Editing a minibinder against KdsC

The target was 3-deoxy-D-manno-octulosonate 8-phosphate phosphatase KdsC from Paenibacillus.

Target sequence: MFIEKASKIKLVLMDVDGTLTDGMIIMDSNGNESKHFNVKDGMGITIAHKAGMATGIISARNSDIVIRRAAELNISYVKQGINCKKNVLFEIIHEAGFKLEEVAYIGDDINDISVSREVGLSFAVLDASEELKGVVDYVLTKNGGKGAVREAIEFILKNKL

Starting binder sequence: SSEELLARFDAVDAAEDDIDEAFELLHEIEDRYEAGSISGEQLNRALDKIVAFLPRYHAKQRQ

Structure prediction before any mutation:
């Protein structure tokens, strides 16, 4: 039951590329990179923190842009440049003292499947891979970078009894 | 107007029975903040209210 699962959530973990962003790689001729984040997602993370939930990022890529954004939003756990998201999940919950049933995960692609199978509540953005959508508890109605993370956070908050 | 929006939000907050409308109005408040017609202080008050609204709403629904 998704409502019961949502009520237990204390930590929201999320992917970056394709989840907090639309998945676009934006570079100029000097090798400078840009990322487009959605302000609604940022506000959702702020509301989650005010409501007593923690947040975190697990990303296969390594980007100073993500470090800067996470600092702006006071995201507690930032794990970048990782090969296995599942192993990092276990490191975070052991270190922080969470149970798997207290963790939500939001992702967009095949490398999110292993972590999504482990957490208490899993989400896929609307434009996620079909493989991930077949695994997660809830497929969101918004695309990555278009408010999907905000939608997931609101779902959790509305059902946190 | 922004004044009407904030007053509507306060009324929904006080009624404690429509969580969906509360979040819909918050989204409009955020949009007007981004447009410059609602201040950061007004936005922060709305954020604090929505967070305080949640436990009151859930307690009322359990009756």
């Amino acid at each position: 039951m998704f409502i019961e699962k949502a009520s237990k959530i204390k930590l929201v973990l999320m992917d970056v590329d394709g989840t907090l962003t639309d998945g676009m790689i934006i570079m100029d001729s000097n090798g400078n990179e840009s990322k487009h984040f959605n302000v609604k997602d940022g506000m959702g993370i702020t509301i989650a923190h005010k409501a007593g939930m923690a947040t975190g990022i697990i990303s296969a890529r390594n980007s100073d842009i993500v470090i800067r954004r996470a600092a702006e939003l006071n995201i507690s756990y930032v794990k970048q440049g990782i090969n296995c998201k599942k192993n990092v999940l276990f490191e975070i919950i052991h270190e922080a003292g969470f149970k798997l049933e207290e963790v939500a995960y939001i992702g967009d692609d095949i490398n999110d499947i292993s972590v999504s199978r482990e957490v208490g509540l899993s989400f896929a953005v609307l434009d996620a891979s079909e493989e991930l959508k077949g695994v997660v508890d809830y497929v969101l109605t918004k695309n990555g970078g278009k408010g999907a993370v905000r939608e997931a956070i609101e779902f959790i908050l509305k059902n946190k009894l | 107007s922004s004044e009407e929006l904030l007053a509507r939000f306060d009324a929904v907050d006080a009624a404690e029975d429509d969580i969906d409308e509360a979040f819909e109005l918050l989204h409009e408040i955020e949009d007007r903040y981004e447009a410059g017609s609602i201040s950061g202080e007004q936005l922060n008050r709305a954020l604090d209210k929505i967070v305080a609204f949640l436990p009151r709403y859930h307690a009322k629904q359990r009756q």

All structures and binding effects here are model predictions, and experiments might show something different.

Candidate 1. D20V with I50E made predicted binding much weaker. In the starting design, binder D20 formed a salt bridge with target K158, and binder I50 grazed target I47. The edited binder could not be placed with confidence. Losing a charge pair or putting an acid beside a hydrophobic residue could each have been responsible. The starting design remained the running best.

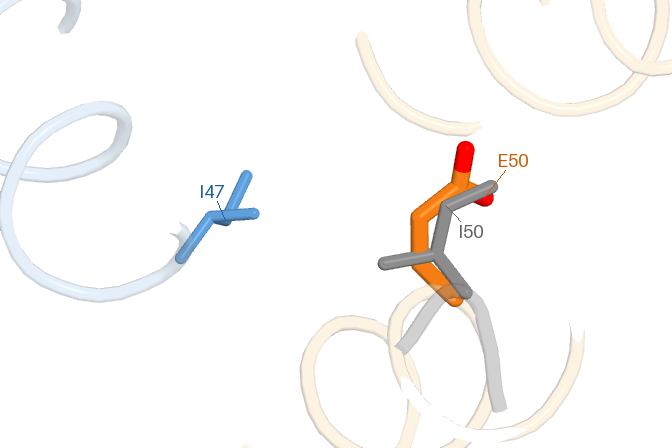
Binder edit I50E near target I47, with the old side chain in gray, the new one in orange and target residues in blue. Dashes in these pictures mark polar contacts in a single prediction; the text follows the consensus of the predictions, so the two can differ.

Candidate 2. E34D seemed not to matter for predicted binding. On the binder's second helix, E34 had rested against target V39, which the shorter aspartate only brushed. Neither acid is a natural partner for valine, so probably little was lost. The edit was not kept.

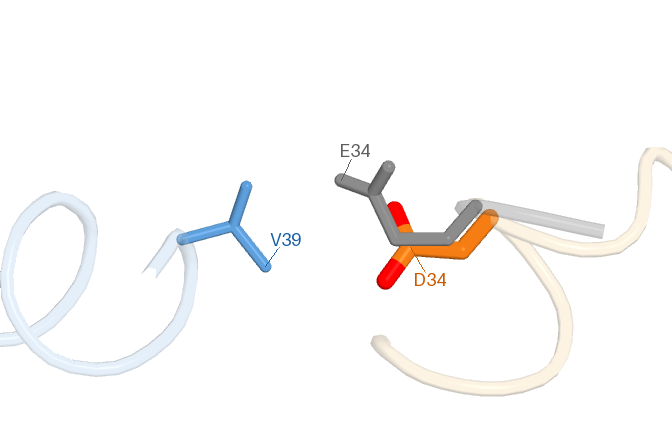
Binder edit E34D beside target V39.

Candidate 3. The binder bearing F23Y and E30D fell far below the running best in predicted binding. Binder F23 had lain against target E154 and K158, while binder E30 had formed salt bridges with target K40 and R150 and touched M43. No reliable placement emerged. The added hydroxyl might have fitted poorly, or the shorter acid might have lacked reach. Both edits were dropped.

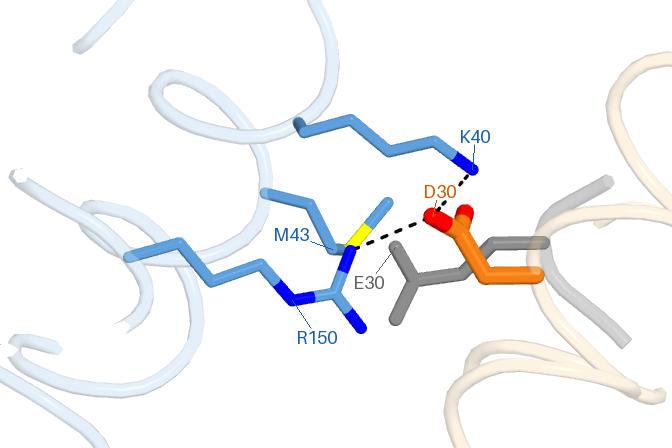
Binder edit E30D with target K40, M43 and R150.

Candidate 4. E30I with H58K made modelled binding much weaker, and neither was kept. Binder I30 retained the contact with target M43 but could form neither salt bridge. Binder H58, on the third helix, had hydrogen-bonded to the backbone of target L157 and K160, whereas lysine bonded to that of K158. Binder Y33 and L43 gained contact with target M43, but binder H27 lost hydrogen bonds to target K40 and R150, and binder D31 lost its salt bridge to K40. The thinned polar network was a plausible cause.

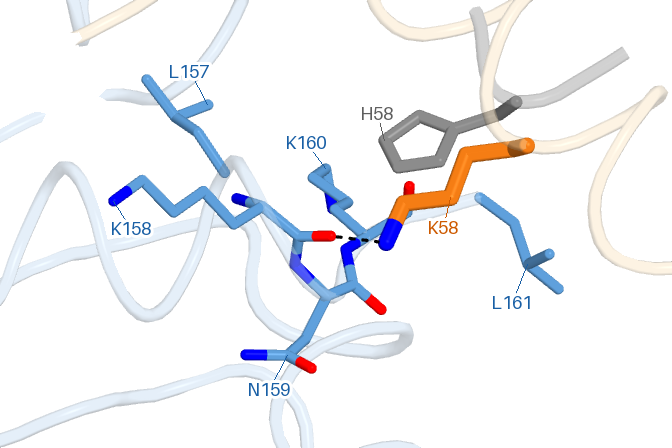
Binder edit H58K with target residues L157 through L161.

Candidate 5. L47F with I50L seemed to help predicted binding, and this became the running best. Binder L47 had sat against target M43, I47 and K50, and phenylalanine added T46. Binder L50, like the isoleucine before it, only skimmed target I47. The broad ring may have covered this largely nonpolar helical surface better, though neither edit was tested alone. Elsewhere, binder Y33 met target M43 and binder H58 bonded to the backbone of target K158. Binder H27 exchanged its hydrogen bonds to target R150 and the K40 backbone for a different one to K40.

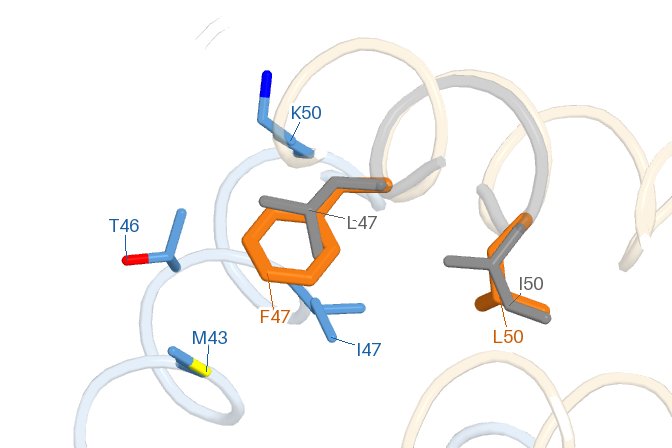
Binder edits L47F and I50L with target M43, T46, I47 and K50.

Candidate 6. The binder bearing H58L greatly underperformed the running best in the predictions and was set aside. The histidine had hydrogen-bonded to the backbone of target L157 and K158 and touched K158 and L161. Leucine kept only the L161 contact, and binder H27 also lost its hold on target K40 and R150. Backbone groups at the end of a helix often lack partners, so this site probably needed a hydrogen-bonding side chain.

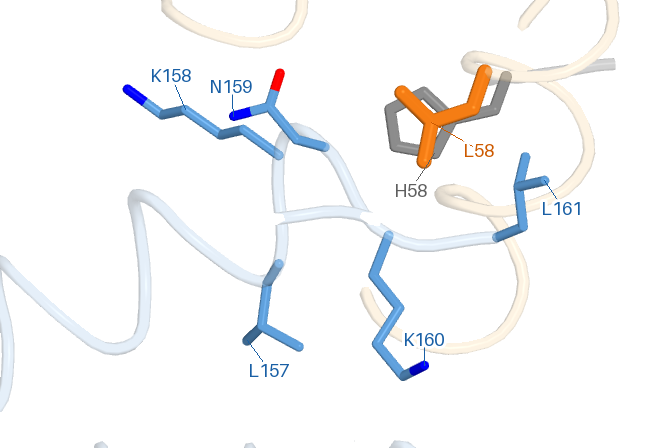
Binder edit H58L with target residues L157 through L161.

Candidate 7. Y33R with A59L made computed binding much weaker, and both were discarded. Binder Y33 had leaned on target M43, but arginine found no lasting partner, and binder position 59 had none before or after. Binder H27 lost contact with target K40 and R150, and binder E30 no longer lay against K40. Replacing a ring with a positive charge near these basic residues may have unsettled the region, although A59L could have contributed.

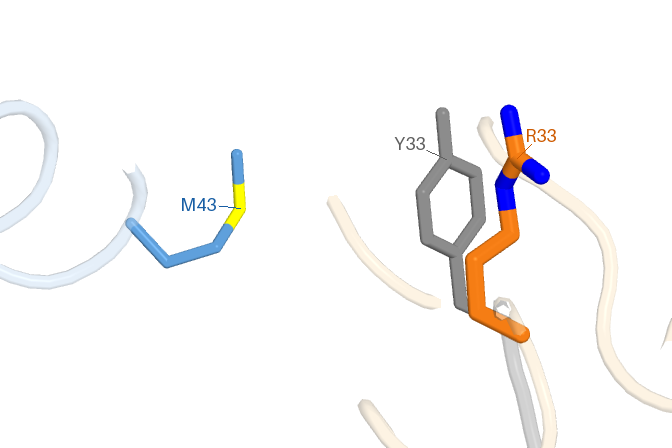
Binder edit Y33R near target M43.

Candidate 8. S1G with E34L seemed to help modelled binding, and the pair was carried into the running best. The binder's first residue made no stable target contact in either form. Binder L34 lay against target V39 and M43, where glutamate had reached only V39. A hydrophobic side chain plausibly suited this nonpolar patch better than an acid, but the effect of S1G was not separated out.

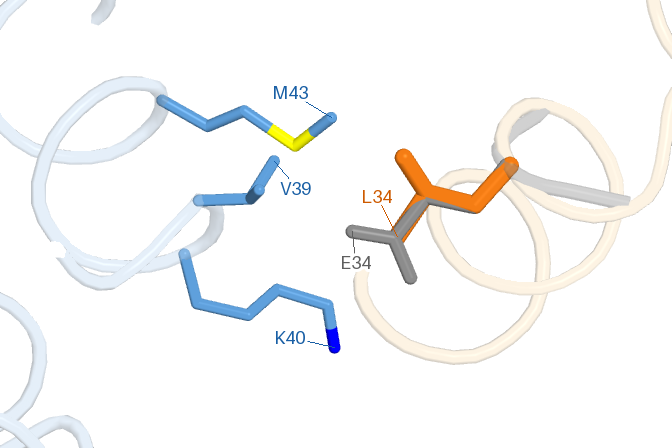
Binder edit E34L with target V39, K40 and M43.

Candidate 9. The binder bearing L43N and N44S was predicted to perform far worse than the running best, which stood. Binder position 43 had only a glancing contact with target M43, before and after. Binder N44 had hydrogen-bonded to target K50, and the shorter serine lost that link. The missing bond may have mattered, or replacing leucine with asparagine may have destabilized the binder's third helix.

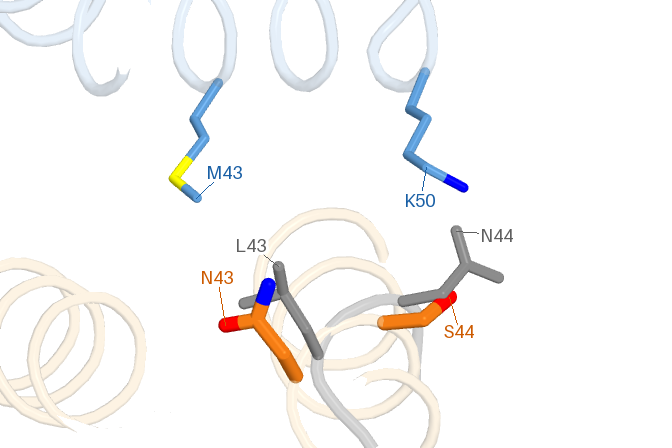
Binder edits N44S and L43N with target M43 and K50.

Candidate 10. D31N with D48K made predicted binding much weaker, and neither was retained. Binder D31's salt bridge with target K40 became a hydrogen bond. Binder D48's salt bridge with target K50 vanished, as the new lysine made no persistent contact. Both edits removed an acid facing a lysine, which suggested that charge pairing mattered without showing which pair mattered more.

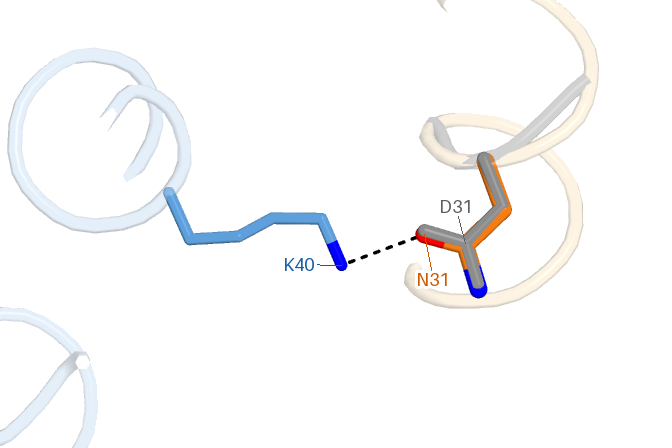
Binder edit D31N with target K40.

Candidate 11. D13L seemed to help computed binding and joined the running best. Position 13, on the binder's first helix, had no sustained target contact as either residue, so the contacts did not explain the gain. Leucine favors helices more than aspartate does and may have steadied the binder's own fold.

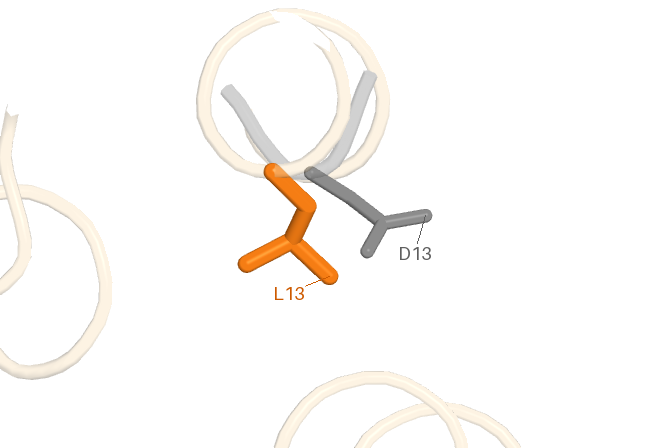
Binder edit D13L, with no target residue close enough to be drawn.

Candidate 12. The binder bearing V51M greatly underperformed the running best in modelled binding and was dropped. Binder V51 had fitted against target K50 and A51. Methionine kept both and also reached target I47, but binder N44 lost its hydrogen bond to target K50. The longer side chain may have crowded a spot suited to a compact one, despite touching more of the target.

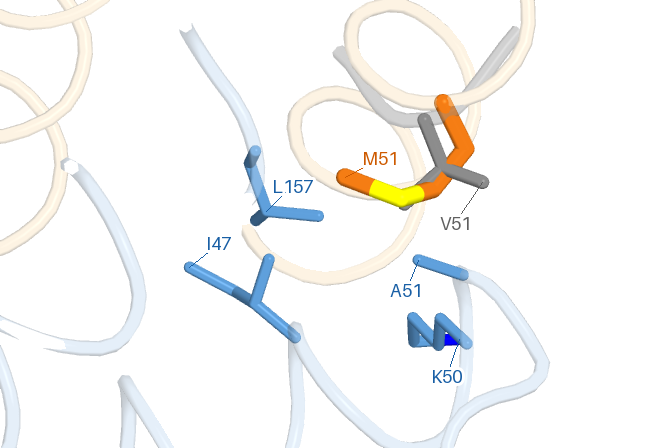
Binder edit V51M with target I47, K50, A51 and L157.

Candidate 13. N44D made predicted binding no different, so N44 stayed. The hydrogen bond from this binder position to target K50 became a salt bridge. Binder D48 already paired with that lysine, so a second acid may have had little to add.

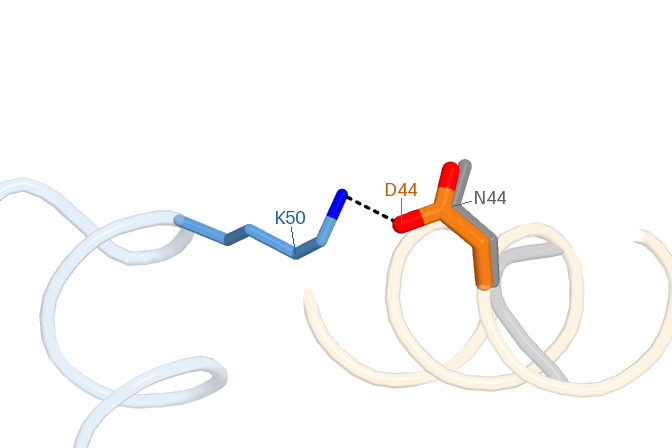
Binder edit N44D with target K50.

Candidate 14. L34M seemed not to matter for modelled binding, and leucine was retained. Binder M34 kept the contact with target V39 but lost the one with M43. This suggested that nonpolar character beside V39 counted for more here than reaching M43.

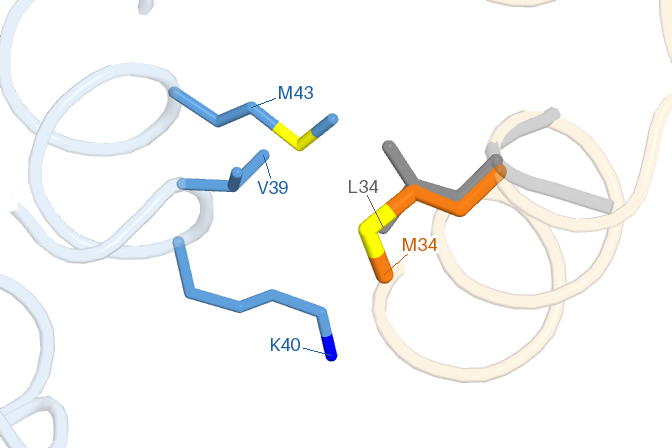
Binder edit L34M with target V39, K40 and M43.

Candidate 15. The binder bearing E30D and L34F trailed the running best by a wide margin in predicted binding and was not kept. Binder D30 held the salt bridge to target R150 but lost the one to K40, while binder F34 touched target K40 as well as V39 and M43. Binder H27 lost its hydrogen bond to K40, and smaller packing changes appeared elsewhere. As in candidate 3, the shorter acid was suspect, but the bulky ring could also have disturbed K40.

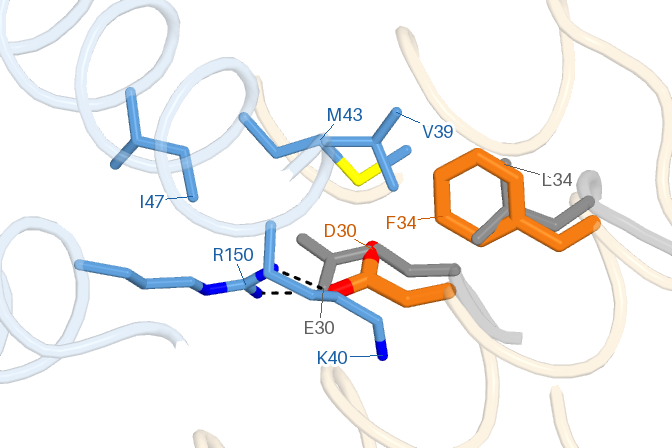
Binder edits E30D and L34F with target V39, K40, M43, I47 and R150.

Candidate 16. D20N with F47K made computed binding much weaker, and both were discarded. Binder D20's salt bridge with target K158 became a hydrogen bond. Binder K47 kept the ring's contacts with target I47 and K50 but gave up M43 and T46. Binder H27 and E30 lost their bonds to target K40, though binder L26 reached target I47 and H27 settled against target E154. A charge on the nonpolar patch and a weakened link to K158 were both plausible costs.

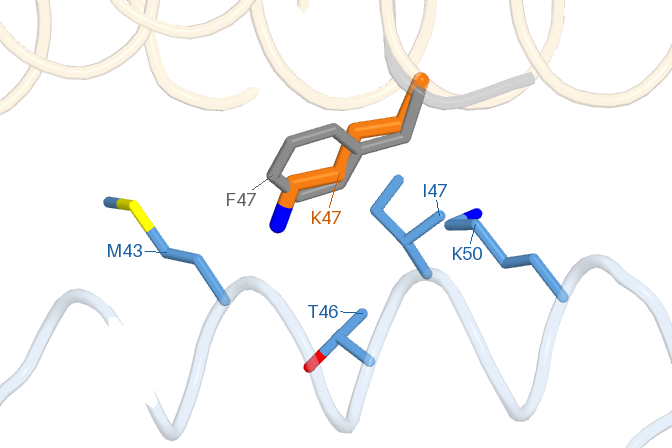
Binder edit F47K with target M43, T46, I47 and K50.

Candidate 17. L54I seemed not to matter for predicted binding, and L54 stayed. Both side chains rested on target L157, while binder H58 traded packing against target K158 for a hydrogen bond to its backbone. The site appeared to accept either branched hydrophobic residue.

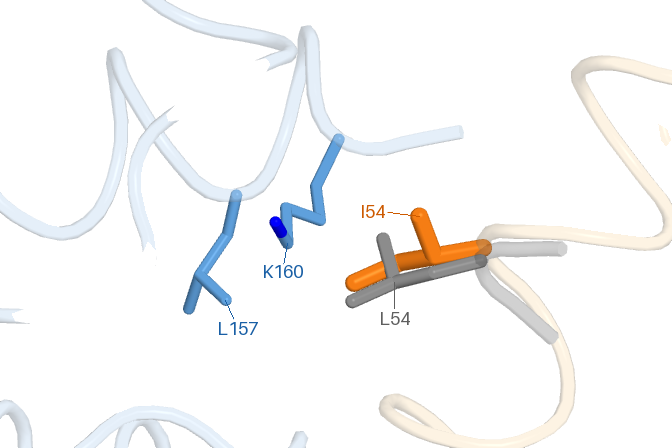
Binder edit L54I with target L157 and K160.

The best design overall was candidate 11, which carried S1G, D13L, E34L, L47F and I50L. It was predicted to bind far better than the starting design, with a confidently modelled interface.

Final binder sequence: GSEELLARFDAVLAAEDDIDEAFELLHEIEDRYLAGSISGEQLNRAFDKLVAFLPRYHAKQRQ

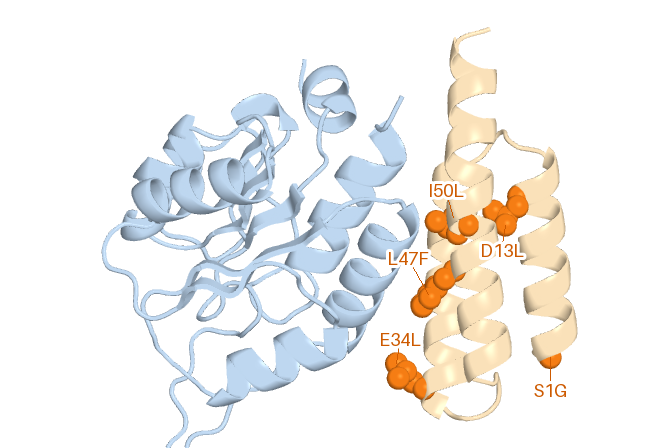
The final complex, with the target in pale blue, the binder in pale orange and side chains that differ from the start as orange spheres.

The predictions favored a binder that covered the target's nonpolar surface from its second and third helices. This meant phenylalanine at binder position 47 over target M43, T46, I47 and K50, Y33 on target M43, and leucine or methionine at 34 beside target V39. Compact V51 suited target K50 and A51, and leucine or isoleucine at 54 suited target L157. Binder I19 and F23 lay against target K158. Away from the interface, leucine was preferred to aspartate at binder position 13.

Around that surface, the predictions favored acids facing the target's basic residues: D20 with K158, E30 with K40 and R150, D31 with K40, and D48 with K50. Binder H27 hydrogen-bonded to target K40 and E154, asparagine or aspartate at 44 engaged target K50, and H58 bonded to the target backbone at L157 and K160.

The clearest things to avoid were methionine at binder position 51 and leucine at 58, each disfavored on its own. The predictions also went against removing those acids, shortening E30, or placing positive charges at 33, 47 or 48, although that evidence came only from paired edits.